User: What surface does this nanobody cover? Its target is a cytoplasmic protein, possibly a single domain of it.

Target: MQTFLPYADFEKTAKCLDWRRLGNQRVEAMLIIKNLEGERDSWYHHPAVQMWRGYIDALKLYFNVISKEWEHRGFEHNLGYYDVDSEQMEFPPWLGDELFHKSHKSNLLRKDPDFYSQYGWDVPADLDYVWPIEQNR

Starting nanobody: EVQLVESGGGLVQPGGSLRLSCAASGRIDDILLMGWFRQAPGQEREFVALIIWDDGFTDYSDSAKGRFTISRDNAKNTVYLQMNSLKPEDTGVYFCAALEVRHSDKLYWGQGTQVTVSS

The predicted pose of the binder on its target:
Amino acid sequence: MQTFLPYADFEKTAKCLDWRRLGNQRVEAMLIIKNLEGERDSWYHHPAVQMWRGYIDALKLYFNVISKEWEHRGFEHNLGYYDVDSEQMEFPPWLGDELFHKSHKSNLLRKDPDFYSQYGWDVPADLDYVWPIEQNR
Amino acid sequence: EVQLVESGGGLVQPGGSLRLSCAASGRIDDILLMGWFRQAPGQEREFVALIIWDDGFTDYSDSAKGRFTISRDNAKNTVYLQMNSLKPEDTGVYFCAALEVRHSDKLYWGQGTQVTVSS
Repeated sequence: MQTFLPYADFEKTAKCLDWRRLGNQRVEAMLIIKNLEGERDSWYHHPAVQMWRGYIDALKLYFNVISKEWEHRGFEHNLGYYDVDSEQMEFPPWLGDELFHKSHKSNLLRKDPDFYSQYGWDVPADLDYVWPIEQNR
Repeated sequence: EVQLVESGGGLVQPGGSLRLSCAASGRIDDILLMGWFRQAPGQEREFVALIIWDDGFTDYSDSAKGRFTISRDNAKNTVYLQMNSLKPEDTGVYFCAALEVRHSDKLYWGQGTQVTVSS
């Protein structure tokens, strides 16, 4: 379970994802949002849930951007959209951290090397995910 | 489209064990997660266990924790539910379910397999 972020910019991220990752990210982001809102507690301790704690509106924006790209590519989007106030939005402090985004690029290269090689990312394909939840920041 | 076929249900005594299987076929590359639900007569279908396909993360209902184990065989596109220490309240129809990225507003369901726990 992951919210893929090869880039800090959510639109740039959405535009670079292959169709499987893009489609999956809509569903996974929605499930994380539902967990953070207390509708589900199944994944409460998962790092992907914990790293967005306190930043649910930023995650809702991520979901909306991913879902808009999904529809722009001609796919049906049936999960709806969130209302967010992007003018007063606070973003998580790990967003923009080079090691964090590098680990996401590495994972995407591992998942589909033929597709992701087109971006010329200078990262090995064997890095572990960086999870920002227990770090000194 | 994803097709799900359950097997392994049956009659067992309290304290016994069963292993359920669910074979997935069709557009299986699009599966995000699979899981098990159960339905007793006159009750709503309830969550039992799930597994995230890509990373193998698992979760369980409170009633399943410590007694049931969900697992997968990627080579066979099959999910298992190992049920130990079975109780009469575990009786019901067990359904395999899959969430698929293109049709993500609802689950695909198998036909179900009957589990009966009685003395």

Expert: It covers a helical stretch around target Trp19 and Val27, the loops bearing Trp43 and Asn78, and the amino terminus. All structures and outcomes here come from computation, with no affinity measured. Numbering runs sequentially along each chain, and each round builds on the best design so far, the reference.

User: The first round puts serine in place of binder Phe57, which rests against target Trp43 and His46, and glycine in place of Ser104, which grazes target Asn78. Is that a downgrade?

Expert: No, a large predicted upgrade, and both changes enter the reference. Ser57 still meets target Trp43, and the Gly104 backbone hydrogen-bonds to target Asn78. Binder Leu99 and Asp105 gain contact with target Val27 and Leu79, respectively. Glycine's flexibility may let the CDR3 loop settle closer, though either change could be responsible.

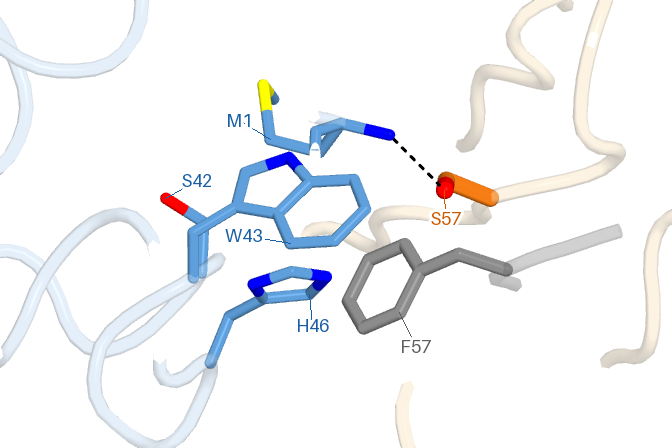
Serine in place of Phe57 near target Trp43 and His46, with the old side chain gray, the new one orange and target residues blue. The close-ups each come from a single predicted structure, whose polar contacts are dashed; the text follows the consensus of the predictions, so the two can differ.

User: With arginine in place of Ser57 and methionine in place of Gly104, now touching target Trp43 and Asn78 respectively, would binding suffer?

Expert: Yes, predicted binding suffers badly. The variant cannot be placed reliably, so crowding by the longer side chains is only a guess.

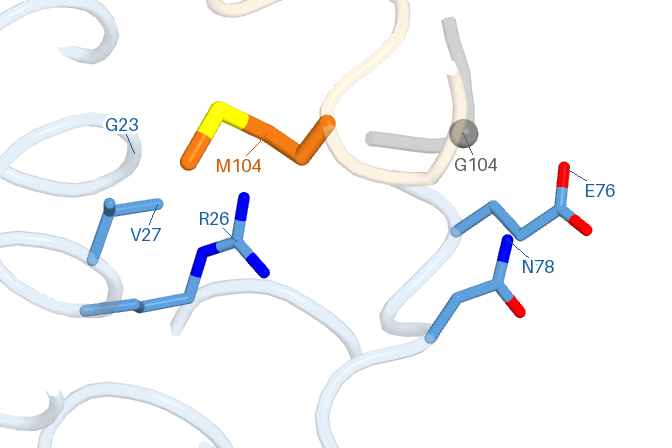
Methionine in place of Gly104, overlaid on the reference pose near target Arg26 and Asn78.

User: Would tyrosine in place of Asp29 and arginine in place of Asp30 help? The Asp29 backbone bonds to target Arg20, and Asp30 brushes target Trp19 and Arg20.

Expert: No, they are expected to hinder engagement. Tyr29 keeps the bond, while Arg30 only skims target Arg20. Swapping two acids for a neutral and a positive residue may be unfavorable beside that arginine.

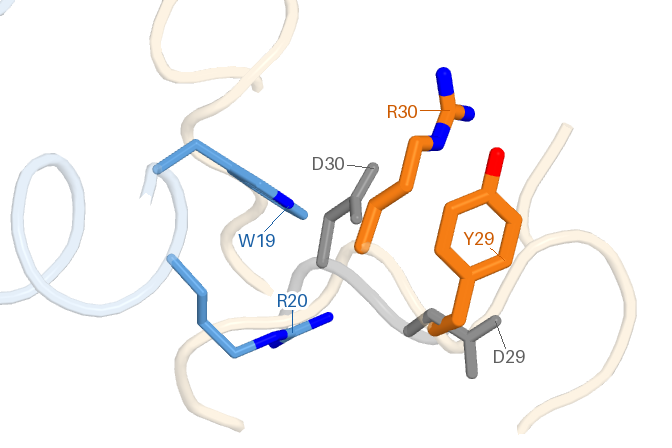
Tyrosine in place of Asp29 and arginine in place of Asp30, beside target Trp19 and Arg20.

User: Next come serine in place of Asp54, which grazes target Asn24, and lysine in place of Asp55, which hydrogen-bonds to the backbone of target Met1. Should that count as a downgrade?

Expert: Yes, a large one in the predictions. Lys55 forms a salt bridge with target Glu28, but Ser54 has no lasting partner, and binder Ser57 and Asp105 lose their packing against target Trp43 and Asn78. One new charge pair apparently cannot cover the losses.

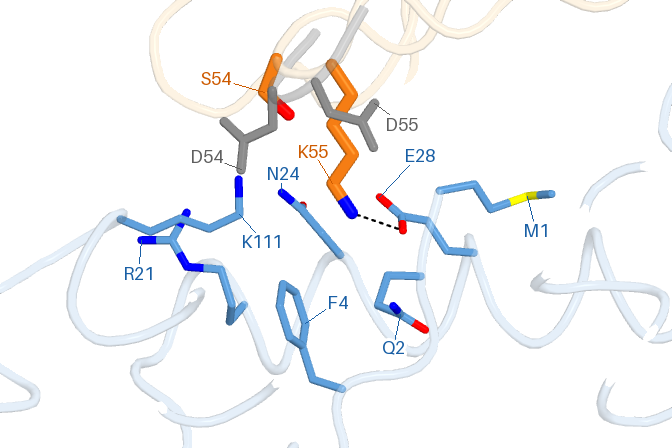
Serine in place of Asp54 and lysine in place of Asp55, near target Met1, Asn24 and Glu28.

User: Binder Leu32 lies against target Asn24 and Val27. Binder Asp105 pairs with target Arg26, bonds to the Asn78 backbone and touches Asn78 and Leu79. Would valine in place of Leu32 and tyrosine in place of Asp105 hurt binding?

Expert: Yes, modelled binding drops sharply. Val32 keeps the same partners, but Tyr105 retains only target Leu79, and binder Gly104 loses its bond. Losing the acid probably matters, despite new links from binder Asp54 and Val101 to target Lys111 and Arg26.

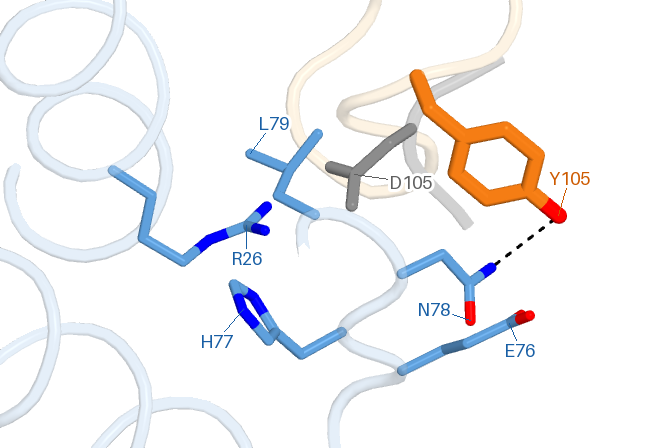
Tyrosine in place of Asp105, near target Arg26, Asn78 and Leu79.

User: Would you expect proline in place of Ser57, which touches target Trp43, to help alongside tyrosine in place of Asp105, the partner of target Arg26?

Expert: No, predicted engagement is far poorer, with no trustworthy arrangement to inspect. Proline restricts the backbone and tyrosine removes a charge, so either could contribute.

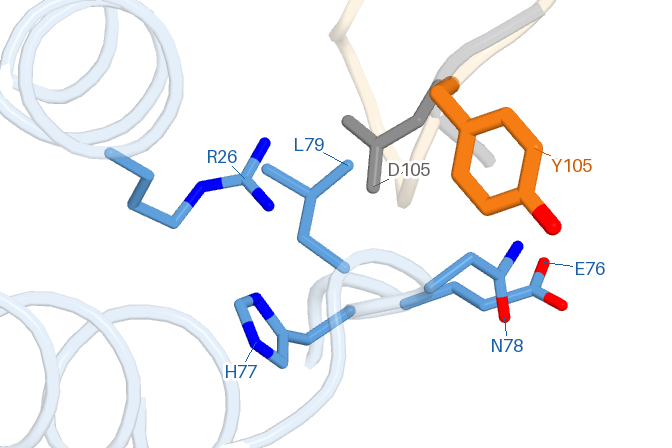
Tyrosine in place of Asp105, overlaid on the reference pose near target Arg26 and Leu79.

User: Take tyrosine in place of Asp29 and leucine in place of Gly104, whose backbones bond to target Arg20 and Asn78. Is this a step down?

Expert: Yes, a steep predicted one. Tyr29 keeps its bond, Leu104 reaches target Arg26, Val27 and Leu79, and other contacts appear. However, binder Asp105 loses its salt bridge, and binder Leu99 and Ser57 leave target Val27 and Trp43. Leucine may win its space at its neighbors' expense.

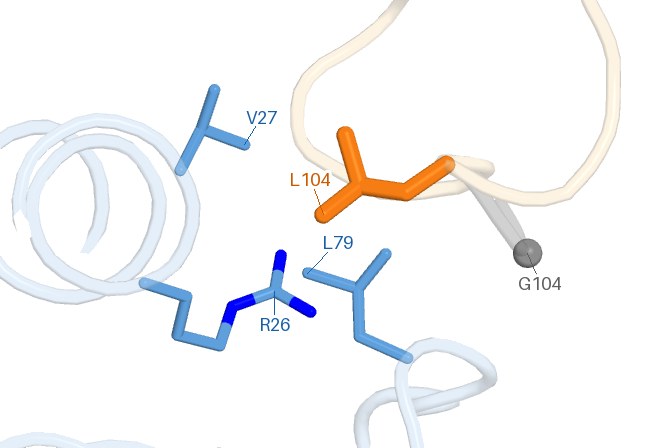
Leucine in place of Gly104 near target Arg26, Val27 and Leu79, with the old binder overlaid on the new pose.

User: With lysine in place of Ser57, next to target Trp43, and arginine in place of Gly104, next to target Asn78, would binding suffer?

Expert: Yes, computed binding is much worse. No dependable structure emerges to explain it, though repulsion from target Arg26 is plausible.

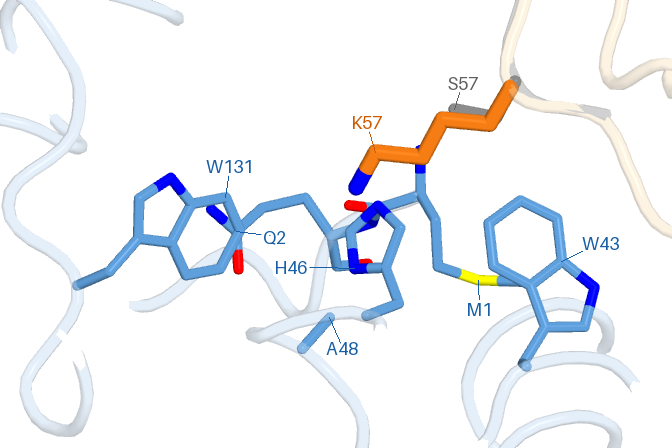
Lysine in place of Ser57, overlaid on the reference pose near target Trp43 and His46.

User: Would tryptophan in place of Leu32 and serine in place of Asp59 help? Leu32 touches target Asn24 and Val27, while Asp59 hydrogen-bonds to target Ser42 and leans on it and Trp43.

Expert: No, they are predicted to hinder engagement greatly. Trp32 adds target Glu28, but Ser59 merely brushes target Trp43. The binder shifts, losing contacts that include its Lys65 salt bridge to target Asp41. Excess bulk or the missing hydrogen bond could be responsible.

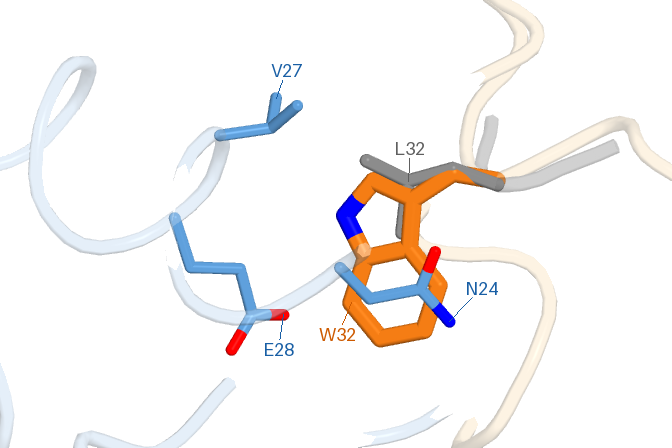
Tryptophan in place of Leu32, beside target Asn24, Val27 and Glu28.

User: Consider phenylalanine in place of Leu32, on that same patch, and phenylalanine in place of Leu50, which lacks a steady partner. Is that a downgrade?

Expert: No, a predicted upgrade, and both join the reference. Phe32 spans target Asn24, Val27 and Glu28, and Phe50 meets target Trp43, although binder Asp105 stops packing against target Asn78. The rings probably fill spare room, but their contributions cannot be separated.

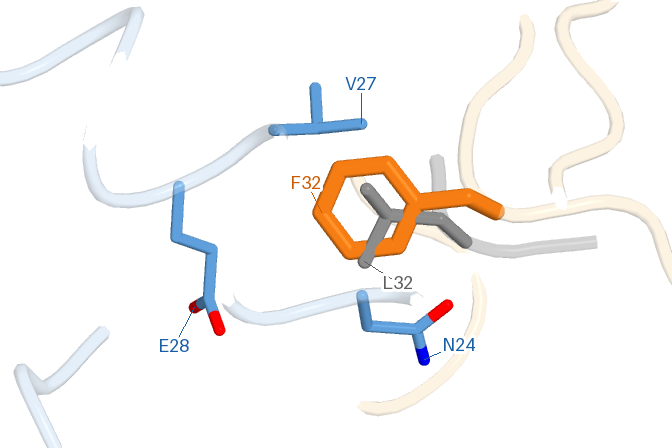
Phenylalanine in place of Leu32, beside target Asn24, Val27 and Glu28.

User: Would binding suffer with threonine in place of Met34, which makes no regular target contact, and isoleucine in place of Val101, which sits on target Gly23?

Expert: No, predicted binding actually improves, and both are carried forward. Ile101 nestles against target Trp19, Gly23 and Trp70, and its backbone bonds to target Arg26. Binder Asp54 also pairs with target Arg21. Fuller hydrophobic packing seems the likely reason, though Thr34, still without a partner, could act indirectly.

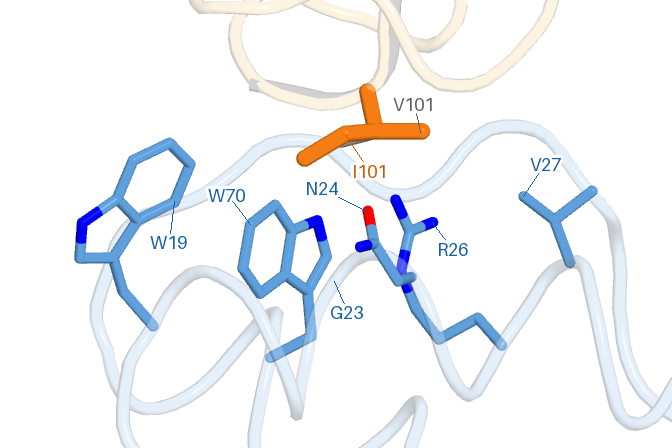
Isoleucine in place of Val101, among target Trp19, Gly23, Arg26 and Trp70.

User: Would it help to have glutamine in place of Ile101, at that site, and tyrosine in place of Asp29, bonded to target Arg20?

Expert: No, modelled engagement falls a long way. Tyr29 keeps the bond and adds packing. Gln101 hydrogen-bonds to target Gly23 and Asn24 and still touches Trp70, but loses Trp19 and Arg26. A polar amide may suit this aromatic patch poorly.

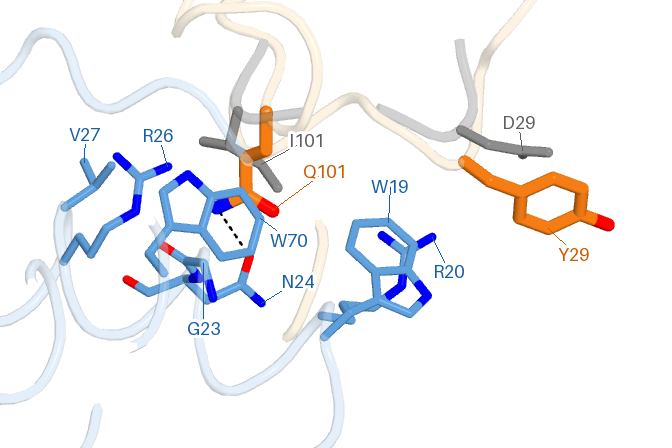
Glutamine in place of Ile101 and tyrosine in place of Asp29, near target Trp19, Arg20, Gly23 and Trp70.

User: From those same reference contacts, is lysine in place of Asp29 with leucine in place of Ile101 a downgrade?

Expert: Yes, a predicted downgrade. Lys29 preserves the backbone bond, while Leu101 lies against target Gly23, Asn24 and Val27, away from both tryptophans. Branching may matter, as may the new positive charge near target Arg20.

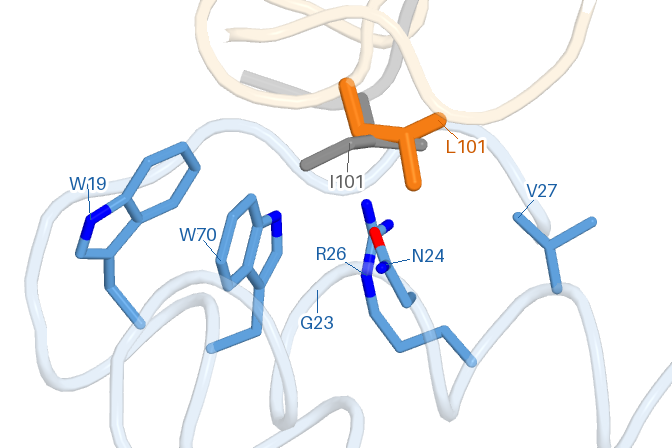
Leucine in place of Ile101, among target Trp19, Gly23, Asn24, Val27 and Trp70.

User: Suppose we put glutamate in place of Asp29, at target Arg20, and glycine in place of Asp105, which holds target Arg26, Asn78 and Leu79. Would binding suffer?

Expert: Yes, severely, according to the prediction. Glu29 keeps its bond, but Gly105 holds nothing, the binder moves, and its Ile101 leaves target Trp70. This suggests that Asp105 anchors the loop.

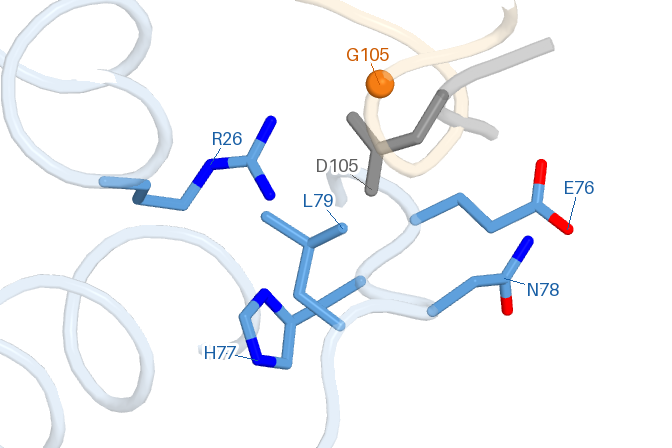
Glycine in place of Asp105, near target Arg26, Asn78 and Leu79.

User: Would lysine in place of Phe50, which rests on target Trp43, and serine in place of Gly104, bonded to target Asn78, aid engagement?

Expert: No, they are expected to hinder it strongly. Both contacts persist and Lys50 pairs with target Glu28, but binder Asp59 loses its salt bridge to target Arg40, and binder Ile101 leaves target Trp19. Either change may unsettle the wider fit.

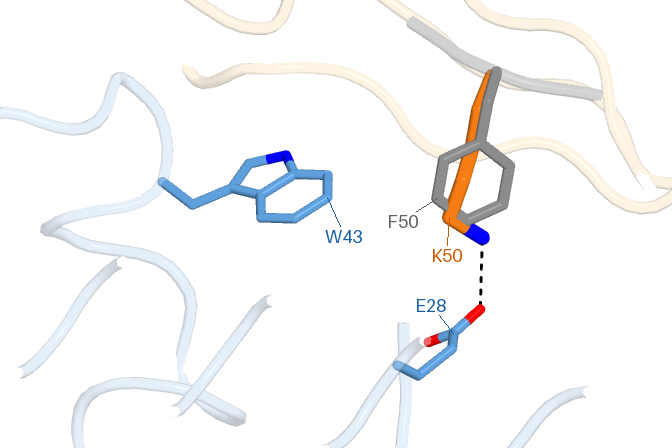
Lysine in place of Phe50 near target Glu28 and Trp43, with the old binder overlaid on the new pose.

User: Which design comes out best, and what does this target want?

Expert: The best carries Phe32, Thr34, Phe50, Ser57, Ile101 and Gly104. It is predicted to be far better than the start, with a confidently modelled interface.

Final nanobody: EVQLVESGGGLVQPGGSLRLSCAASGRIDDIFLTGWFRQAPGQEREFVAFIIWDDGSTDYSDSAKGRFTISRDNAKNTVYLQMNSLKPEDTGVYFCAALEIRHGDKLYWGQGTQVTVSS

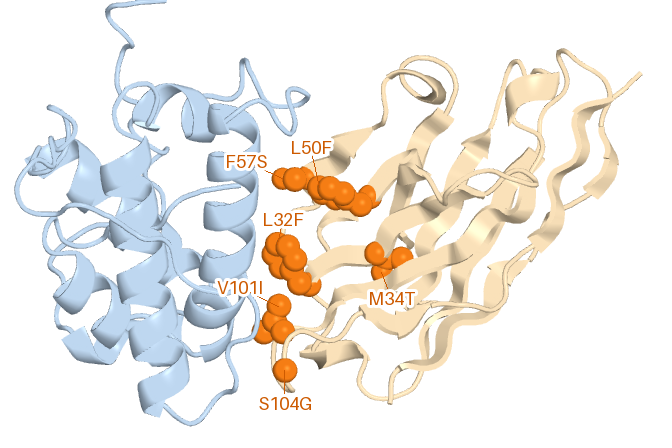
The final complex, with the target pale blue, the binder pale orange and changed side chains as orange spheres.

Since changes always come in pairs, single-position preferences are inferences. The predictions favor well-fitted hydrophobic side chains: binder Phe32 over target Val27, binder Phe50 against target Trp43, and binder Ile101 against target Trp19 and Trp70. They favor small residues at binder positions 57 and 104, serine by target Trp43 and glycine by target Asn78. They also favor keeping the binder's acids opposite the target's bases: Asp105 with Arg26, Asp54 with Arg21 and Lys111, and Asp59 with Arg40.

They disfavor bulk at 57 or 104, replacing Asp105, glutamine or leucine at 101, and added positive charge at the positions tried. Binder position 29 bonds through its backbone, and no variant replacing it comes out ahead. A new contact appears to be worth little when it displaces the ones already carrying the interface.